The target is a polymerase nucleotidyl transferase domain-containing protein from a Thermoprotei archaeon.

Target sequence: MLKERLREIIEDVVIENYLEGLESIVKELVSKFRPLSVIIAGSLAERRFVLGLSDIDILVITSESPNDRFMLRAIGNTDVEISFFSYDEVIHAIRRGNQFIKNAIINGKEVYGDIKHRILKIISNK

Starting binder sequence: MNREIRFVIELTRFFLALLRAYFMAISSRFGRFDKIDTFDGYQSLKYRIKDLASRRIRELARRQ

The predicted pose of the binder on its target:
């Protein structure tokens, strides 16, 4: 479930309160936006998180093009950057060579939804 | 914590905050797909800054 997926990511980060903070933020995102997917990306997902220096990156994949593209939250002194893109925008970005979104799909952790594998097939097919 | 290491962290956080503010300011002026490309550029710069800072911090820690 959500806590178990988050715990897998946080095992490389010493601070237990990140688990509660991340769960709360993901639940907020799911409740407010009813997204297709929520993916933990960036340095946390890629096991290169540096406490005190790194932020947490979250990619929210929506069914329709969102009005708001960027949201900022915090867990203690750590910023949480949240970006919103529709499924079609994600596919377009990957085909244009967008590195952050490609890495989020390849190396990121999908903590809500089940569409990451479909996007991975698109990356590998063409 | 070593004073030099604390300084590198604080300076890096300051520059990252400025970079984010700049990205947010300019991204409002771009169309849908330009915003996606600008976001990628922002993330790339953020990563490079953090990588340089991390290397400097590790170097300073070894000098102790």
């Amino acid at each position: 479930m959500l806590k178990e997926r988050l715990r897998e990511i946080i095992e490389d980060v010493v601070i237990e309160n990140y688990l509660e903070g991340l769960e709360s933020i993901v639940k907020e995102l799911v409740s407010k936006f009813r997204p297709l997917s929520v993916i933990i990306a960036g340095s946390l997902a890629e096991r290169r998180f540096v406490l005190g220096l790194s932020d947490i990156d979250i990619l929210v994949i929506t069914s329709e093009s969102p009005n708001d593209r960027f949201m900022l939250r915090a867990i203690g002194n750590t910023d949480v950057e949240i970006s919103f893109f529709s499924y079609d925008e994600v596919i377009h970005a990957i085909r244009r060579g967008n590195q952050f979104i490609k890495n989020a799909i390849i190396n990121g952790k999908e903590v809500y939804g089940d569409i990451k594998h479909r996007i991975l097939k698109i990356i590998s097919n063409k | 914590m070593n004073r030099e290491i604390r300084f590198v962290i604080e300076l890096t956080r300051f520059f990252l905050a400025l970079l984010r503010a700049y990205f947010m300011a300019i991204s409002s002026r771009f169309g849908r797909f330009d915003k996606i490309d600008t976001f990628d550029g922002y993330q790339s710069l953020k990563y490079r800054i953090k990588d340089l800072a991390s290397r400097r911090i590790r170097e300073l820690a070894r000098r102790q």

All the structures and effects described here come from computational predictions assessed at the interface, not from measurements.

We begin with two mutations in the binder, R20→L and A53→S. R20, on the first helix, lies against the target's F70 and L72 and forms salt bridges with its D79 and E81. A53, on the second helix, just grazes target L53. Predicted binding is far weaker, and the variant cannot be placed reliably on the target. Leucine cannot pair with acids, so R20→L is the likelier cause, though this step does not separate the two.

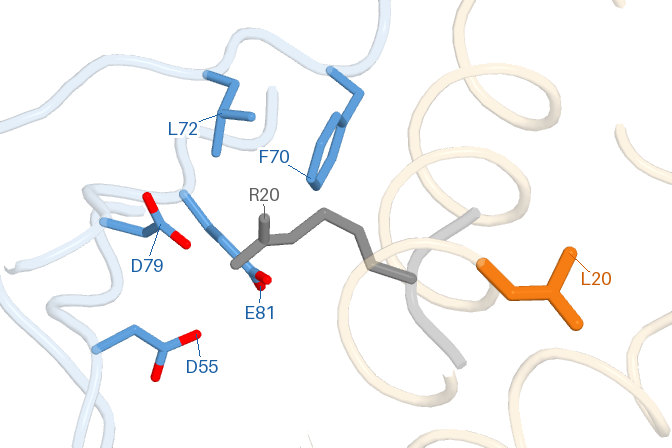
R20→L, with the variant laid onto the earlier pose near D55, F70, L72, D79 and E81; in the close-ups, old side chains are gray, new ones orange and target residues blue. Each close-up shows one of several predicted models, with close polar atoms joined by dashes; the text goes by what most predictions agree on, which may be fewer bonds.

Next come F39→A and Q43→A, on the binder's second helix. F39 rests against target S83, F85 and F100, while Q43 touches F100 and hydrogen-bonds to target D57. The pair is expected to reduce affinity greatly, and again no trustworthy pose emerges. Removing both an aromatic ring and an amide probably hollows out the middle of the interface.

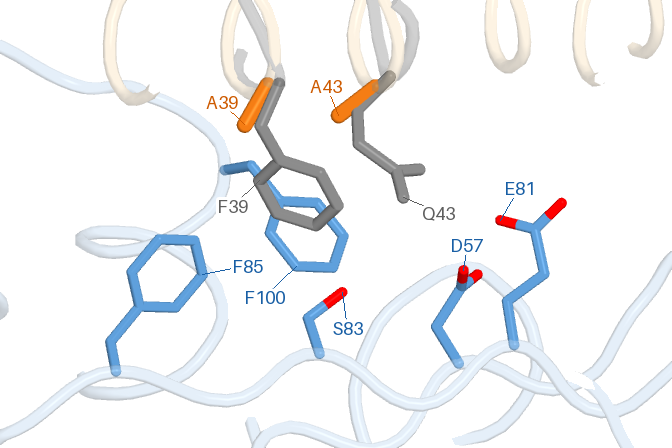
F39→A and Q43→A, laid onto the earlier pose, with target D57, E81, S83, F85 and F100.

Now take D37→W, where the binder's aspartate forms a salt bridge with target R96. This is predicted to be deleterious. The tryptophan finds no lasting contact, and binder I36 comes away from target E89. It seems a charge pair has been given up for bulk that the target cannot use.

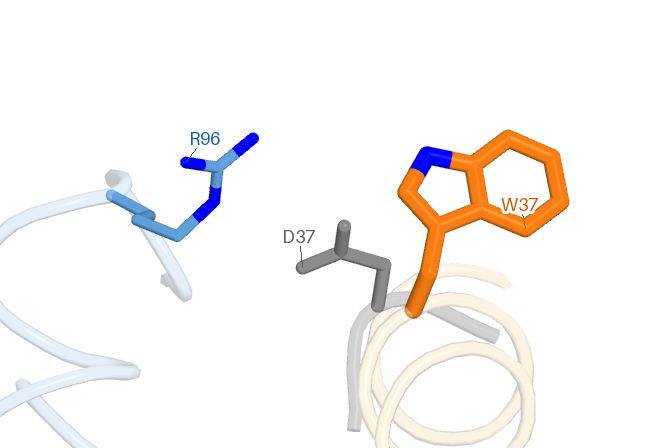
D37→W beside target R96.

The next step swaps two aromatics for charged residues, F33→D and Y47→K. Binder F33 leans on target H92, and Y47 on target R48. Predicted binding is much stronger, and this becomes the running best. D33 only brushes H92, while K47 stays against R48 despite their like charges. These contacts do not explain so large a gain, and neither mutation can claim it alone.

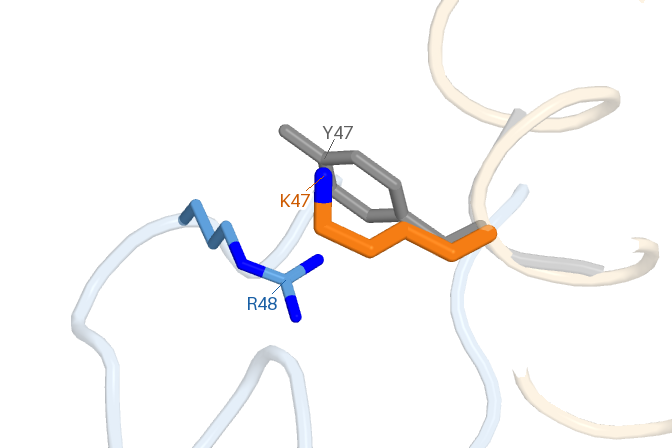
Y47→K beside target R48.

On that design we try I9→K, R29→S and D51→T. Binder I9 grazes target G52, whereas R29, in the loop between the helices, and D51, on the second helix, have no stable partner. The set is expected to enhance affinity, and all three are carried forward. K9 lies against G52 and hydrogen-bonds to the backbone of target L51, while S29 and T51 remain uninvolved. Binder R20 loses its close packing with target D79, as does binder F23 with target F70. Lysine's reach to the backbone is a plausible source of the gain, but it is not tested alone.

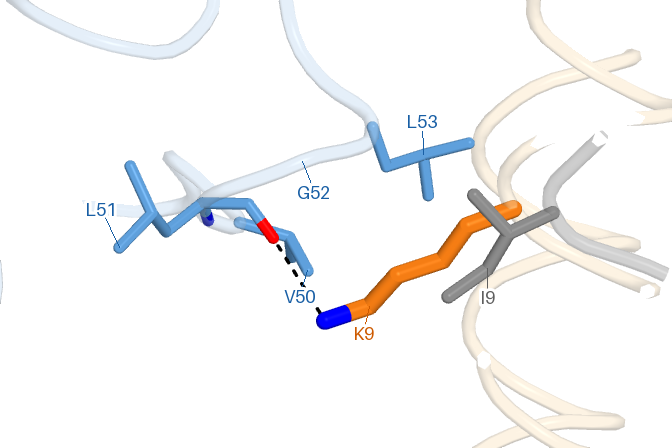
I9→K beside target V50, L51, G52 and L53.

Consider R32→G together with K47→L. Binder R32 touches target E89. In the running best, K47 lies along target R48 and also forms a salt bridge with target E46. Predicted binding is weaker. G32 has no partner and L47 hardly reaches R48, and although binder D33 gains a salt bridge with target R96, it does not make up the difference. Losing the charge pair with E46 may matter, but either mutation could be responsible.

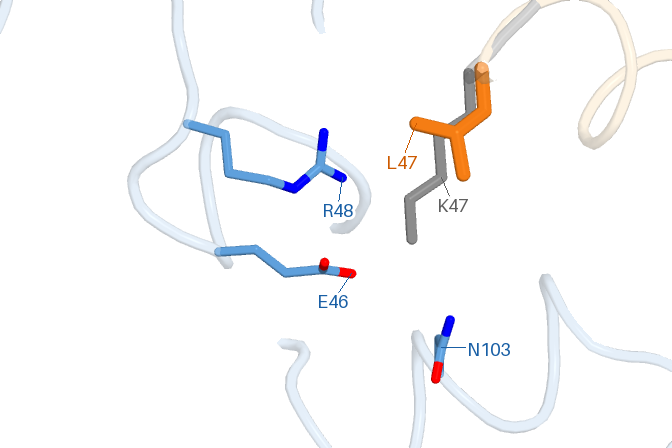
K47→L with target E46, R48 and N103.

With Y42→L, we replace a binder tyrosine that sits against target E81 and hydrogen-bonds to it. The mutation is expected to reduce affinity. Leucine makes no lasting contact, and a turn along the helix, binder K46 loses its packing against target D55 and its salt bridge with target D57. The tyrosine probably helps organize this polar network, something a shorter side chain without a hydroxyl cannot do.

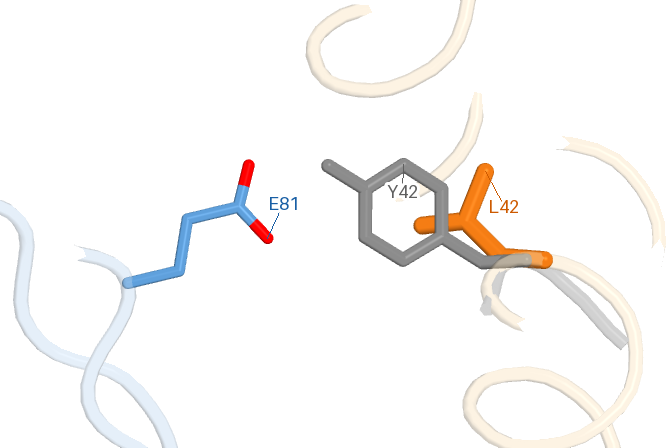
Y42→L beside target E81.

R20→K keeps the positive charge where the binder's arginine touches target F70 and L72 and pairs with target D79 and E81. It is predicted to be strongly deleterious. Lysine retains the salt bridges and the contact with L72 but loses F70, and binder K9 slips off target G52. So charge alone appears insufficient. Arginine's broad, flat guanidinium group can probably meet the aromatic ring and the acids together, which would also fit the earlier result with leucine.

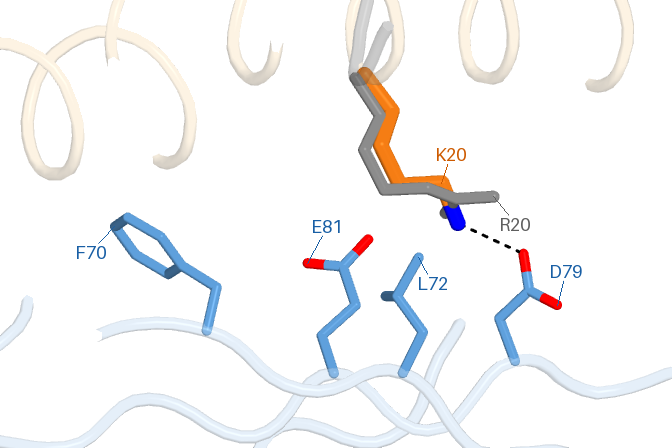
R20→K with target F70, L72, D79 and E81.

Now we take Q43→A by itself. In the running best, this glutamine touches target F100 and hydrogen-bonds to target E81. Predicted binding is weaker. Alanine still reaches F100, but the hydrogen bond is gone. Binder F39 also loses target F85, and binder D33 loses target H92 and R96. The amide seems to help seat the helix. The drop is smaller than with the earlier double alanine, suggesting that F39 matters too, though the backgrounds differ.

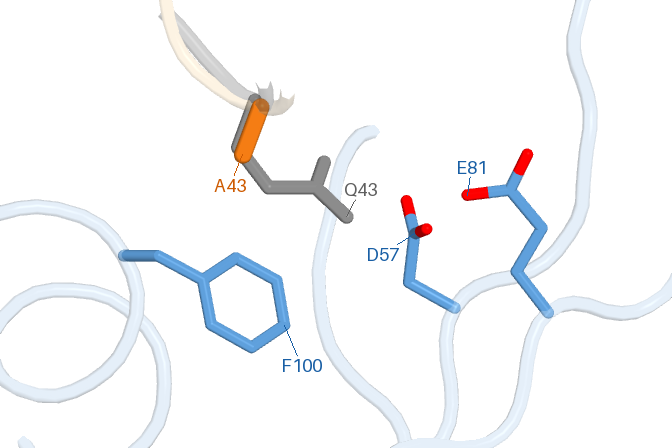
Q43→A with target D57, E81 and F100.

K50→E reverses the charge of a binder residue that forms a salt bridge with target D55. This is predicted to be beneficial, and it joins the running best. E50 pairs with target R48 instead, though it remains near the negative D55, and binder R13 gains contact with target L53. A likely explanation is that D55 already has binder K46 as a partner, whereas R48, close to binder K47, benefits from a countercharge.

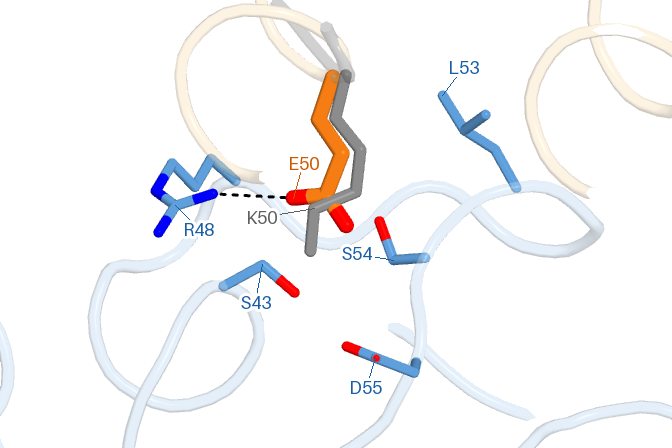
K50→E with target S43, R48, L53, S54 and D55.

Further along the binder's second helix comes S54→A, where the serine just skims target V50 and L53. The mutation is predicted to be neutral, so the serine stays. Alanine makes the same faint contacts, which suggests the hydroxyl contributes little.

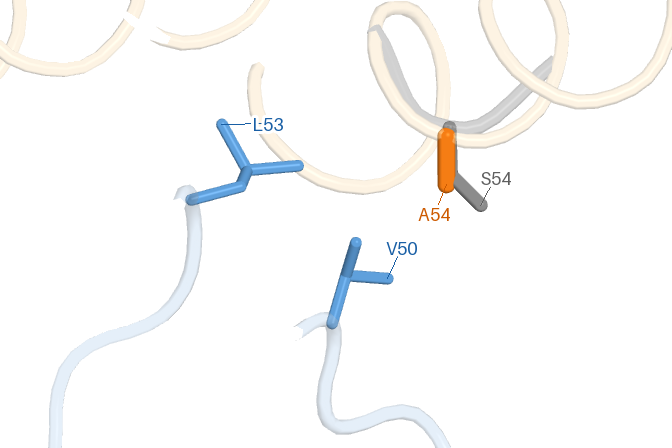
S54→A near target V50 and L53.

We then combine S54→A, at that same light contact, with I5→V, on the first helix, where the isoleucine has no regular target partner. Predicted binding is essentially unchanged, and neither is kept. V5 stays out of the interface and A54 skims the same residues, so both positions seem tolerant of a modest trim.

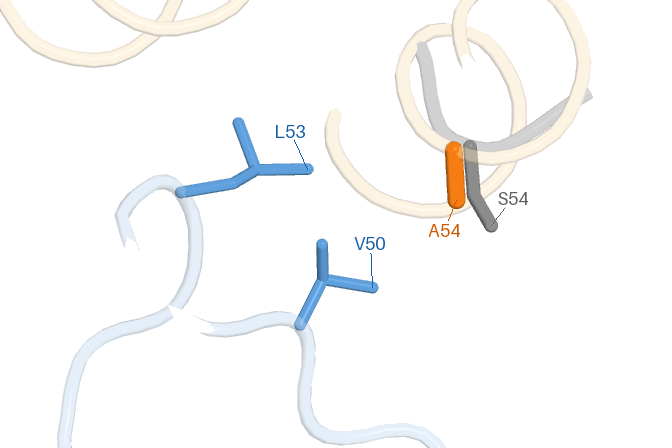
S54→A, from the variant that also carries I5→V, near target V50 and L53.

I57→Y puts a larger, aromatic side chain where the binder only brushes target L53. It is expected to reduce affinity. The tyrosine does settle against target V50, so the contacts offer no clear explanation. The ring may fit awkwardly beside this loop, and an added contact need not be an improvement.

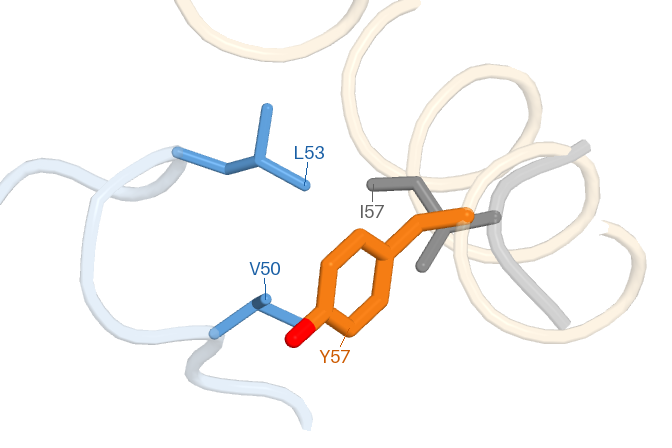
I57→Y with target V50 and L53.

Back on the first helix, T12→V changes a binder residue that rests on target L53. No real change in affinity is expected, and the threonine stays. Valine has nearly the same shape and keeps the contact, so size probably matters more here than the hydroxyl.

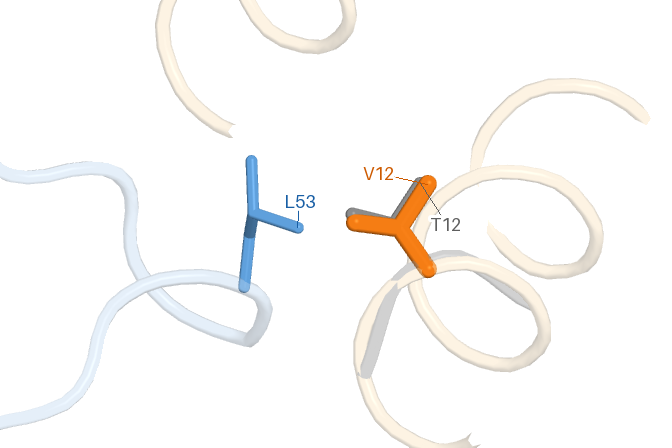
T12→V against target L53.

The next step brings S27→A, K35→L and I36→L. Binder S27 has no stable contact, K35 grazes target R69, and I36 lies against target R69, F85 and E89. Together they are predicted to be neutral and are not carried forward. A27 brushes target F70, and L35 rests on R69 and F70. L36 keeps F85, reaches target A93 and makes a backbone hydrogen bond to target N98. Meanwhile, binder R20 gains a salt bridge with target D55 but loses F70, and binder R32 loses its salt bridge with E89. The gains and losses may simply cancel.

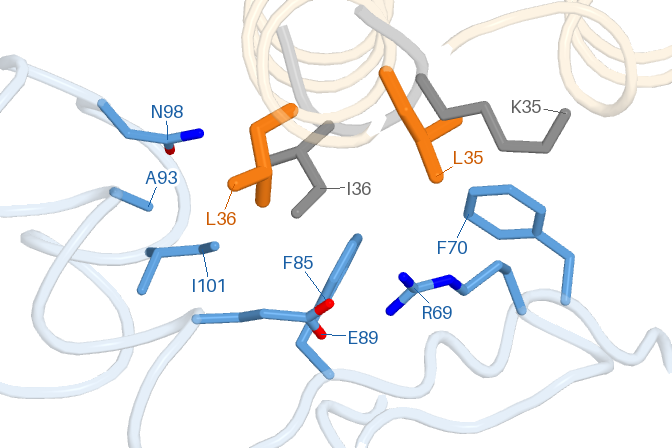
I36→L and K35→L with target R69, F70, F85, E89, A93, N98 and I101.

Now take R13→Y with I36→K. Binder R13 touches target L53 and hydrogen-bonds to the backbone of target N77, while I36 has its contacts with R69, F85 and E89. Predicted binding is far weaker. Y13 trades its contacts for a hydrogen bond to target D79. K36 loses F85 and E89 and puts a positive charge beside R69. Binder F39 also leaves target F70, and binder A53 leaves target L53. Since leucine was tolerated at position 36 in the previous combination, a charge in this hydrophobic spot is a reasonable suspect, but R13→Y may share the blame.

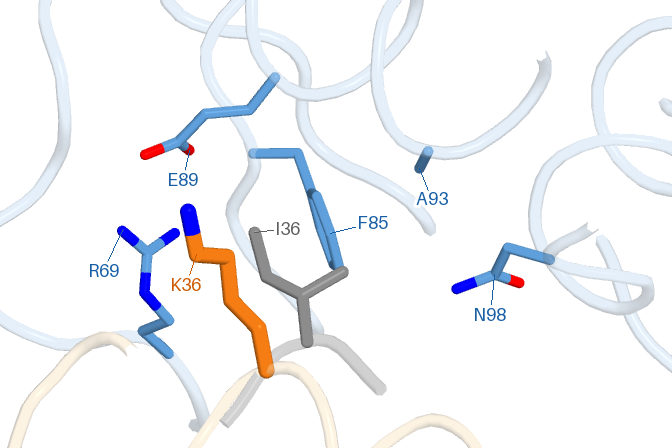
I36→K with target R69, F85, E89, A93 and N98.

We return to R32→G, this time alone. In the running best, the arginine forms a salt bridge with target E89 but also presses against the like-charged target R69. The mutation is predicted to be neutral and is not adopted. Glycine loses those contacts, while binder R20 gains a salt bridge with target D55, and binder F23 replaces F39 against target F70. The arginine's attraction and repulsion may roughly offset each other. This also points to K47→L as the costly half of the earlier pair, although the background has since changed.

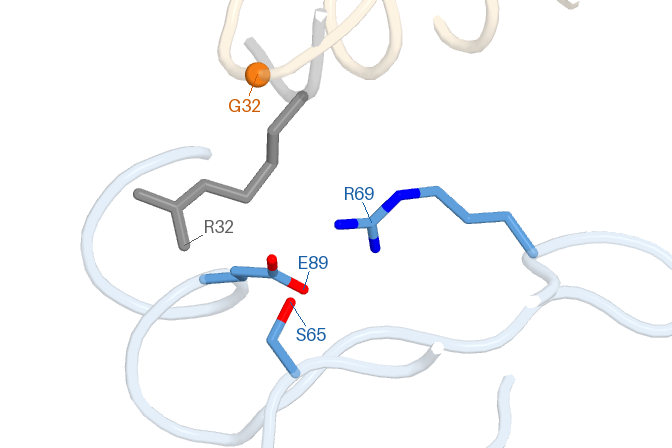
R32→G with target S65, R69 and E89.

The best design overall therefore carries I9→K, R29→S, F33→D, Y47→K, K50→E and D51→T. Its modelled interface is confident, and its predicted binding is much stronger than that of the starting design.

Final binder sequence: MNREIRFVKELTRFFLALLRAYFMAISSSFGRDDKIDTFDGYQSLKKRIETLASRRIRELARRQ

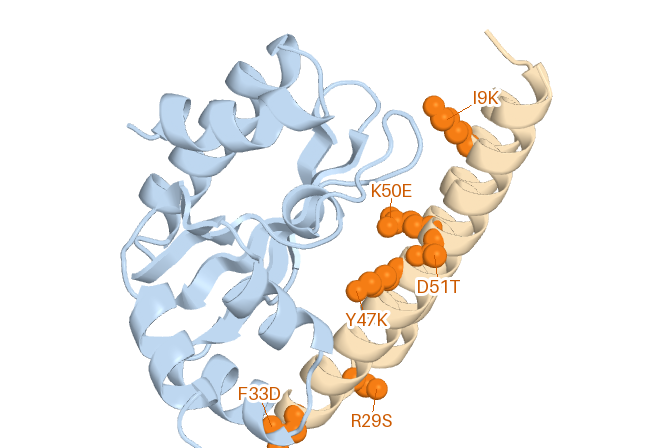
The final complex, with the target pale blue, the binder pale orange and side chains that differ from the start shown as orange spheres.

So what does this target want from a binder? The predictions favor arginine specifically at binder position 20, spanning the target's F70 and L72 and its acidic D79 and E81. They favor hydrogen-bonding side chains at binder Y42 and Q43, which join K46 in engaging target D55, D57 and E81. Beside that network, they point to an aromatic at position 39 against target F85 and F100, and an aliphatic residue at 36, though both were changed only in combinations. Binder D40 bonds to the backbone of target Q99 and F100, but it was never varied.

Around this center, the predictions favor complementary charges, with binder D37 facing target R96, E50 facing R48 and probably K47 facing E46. Binder K9 and D33 belong to favorable combinations, without separate evidence for either. Binder positions 5, 12, 32 and 54 tolerate the changes tried. The things to avoid are shortening R20, stripping the polar groups from Y42 or Q43, putting bulky aromatics at 37 or 57, and probably placing a positive charge at 36.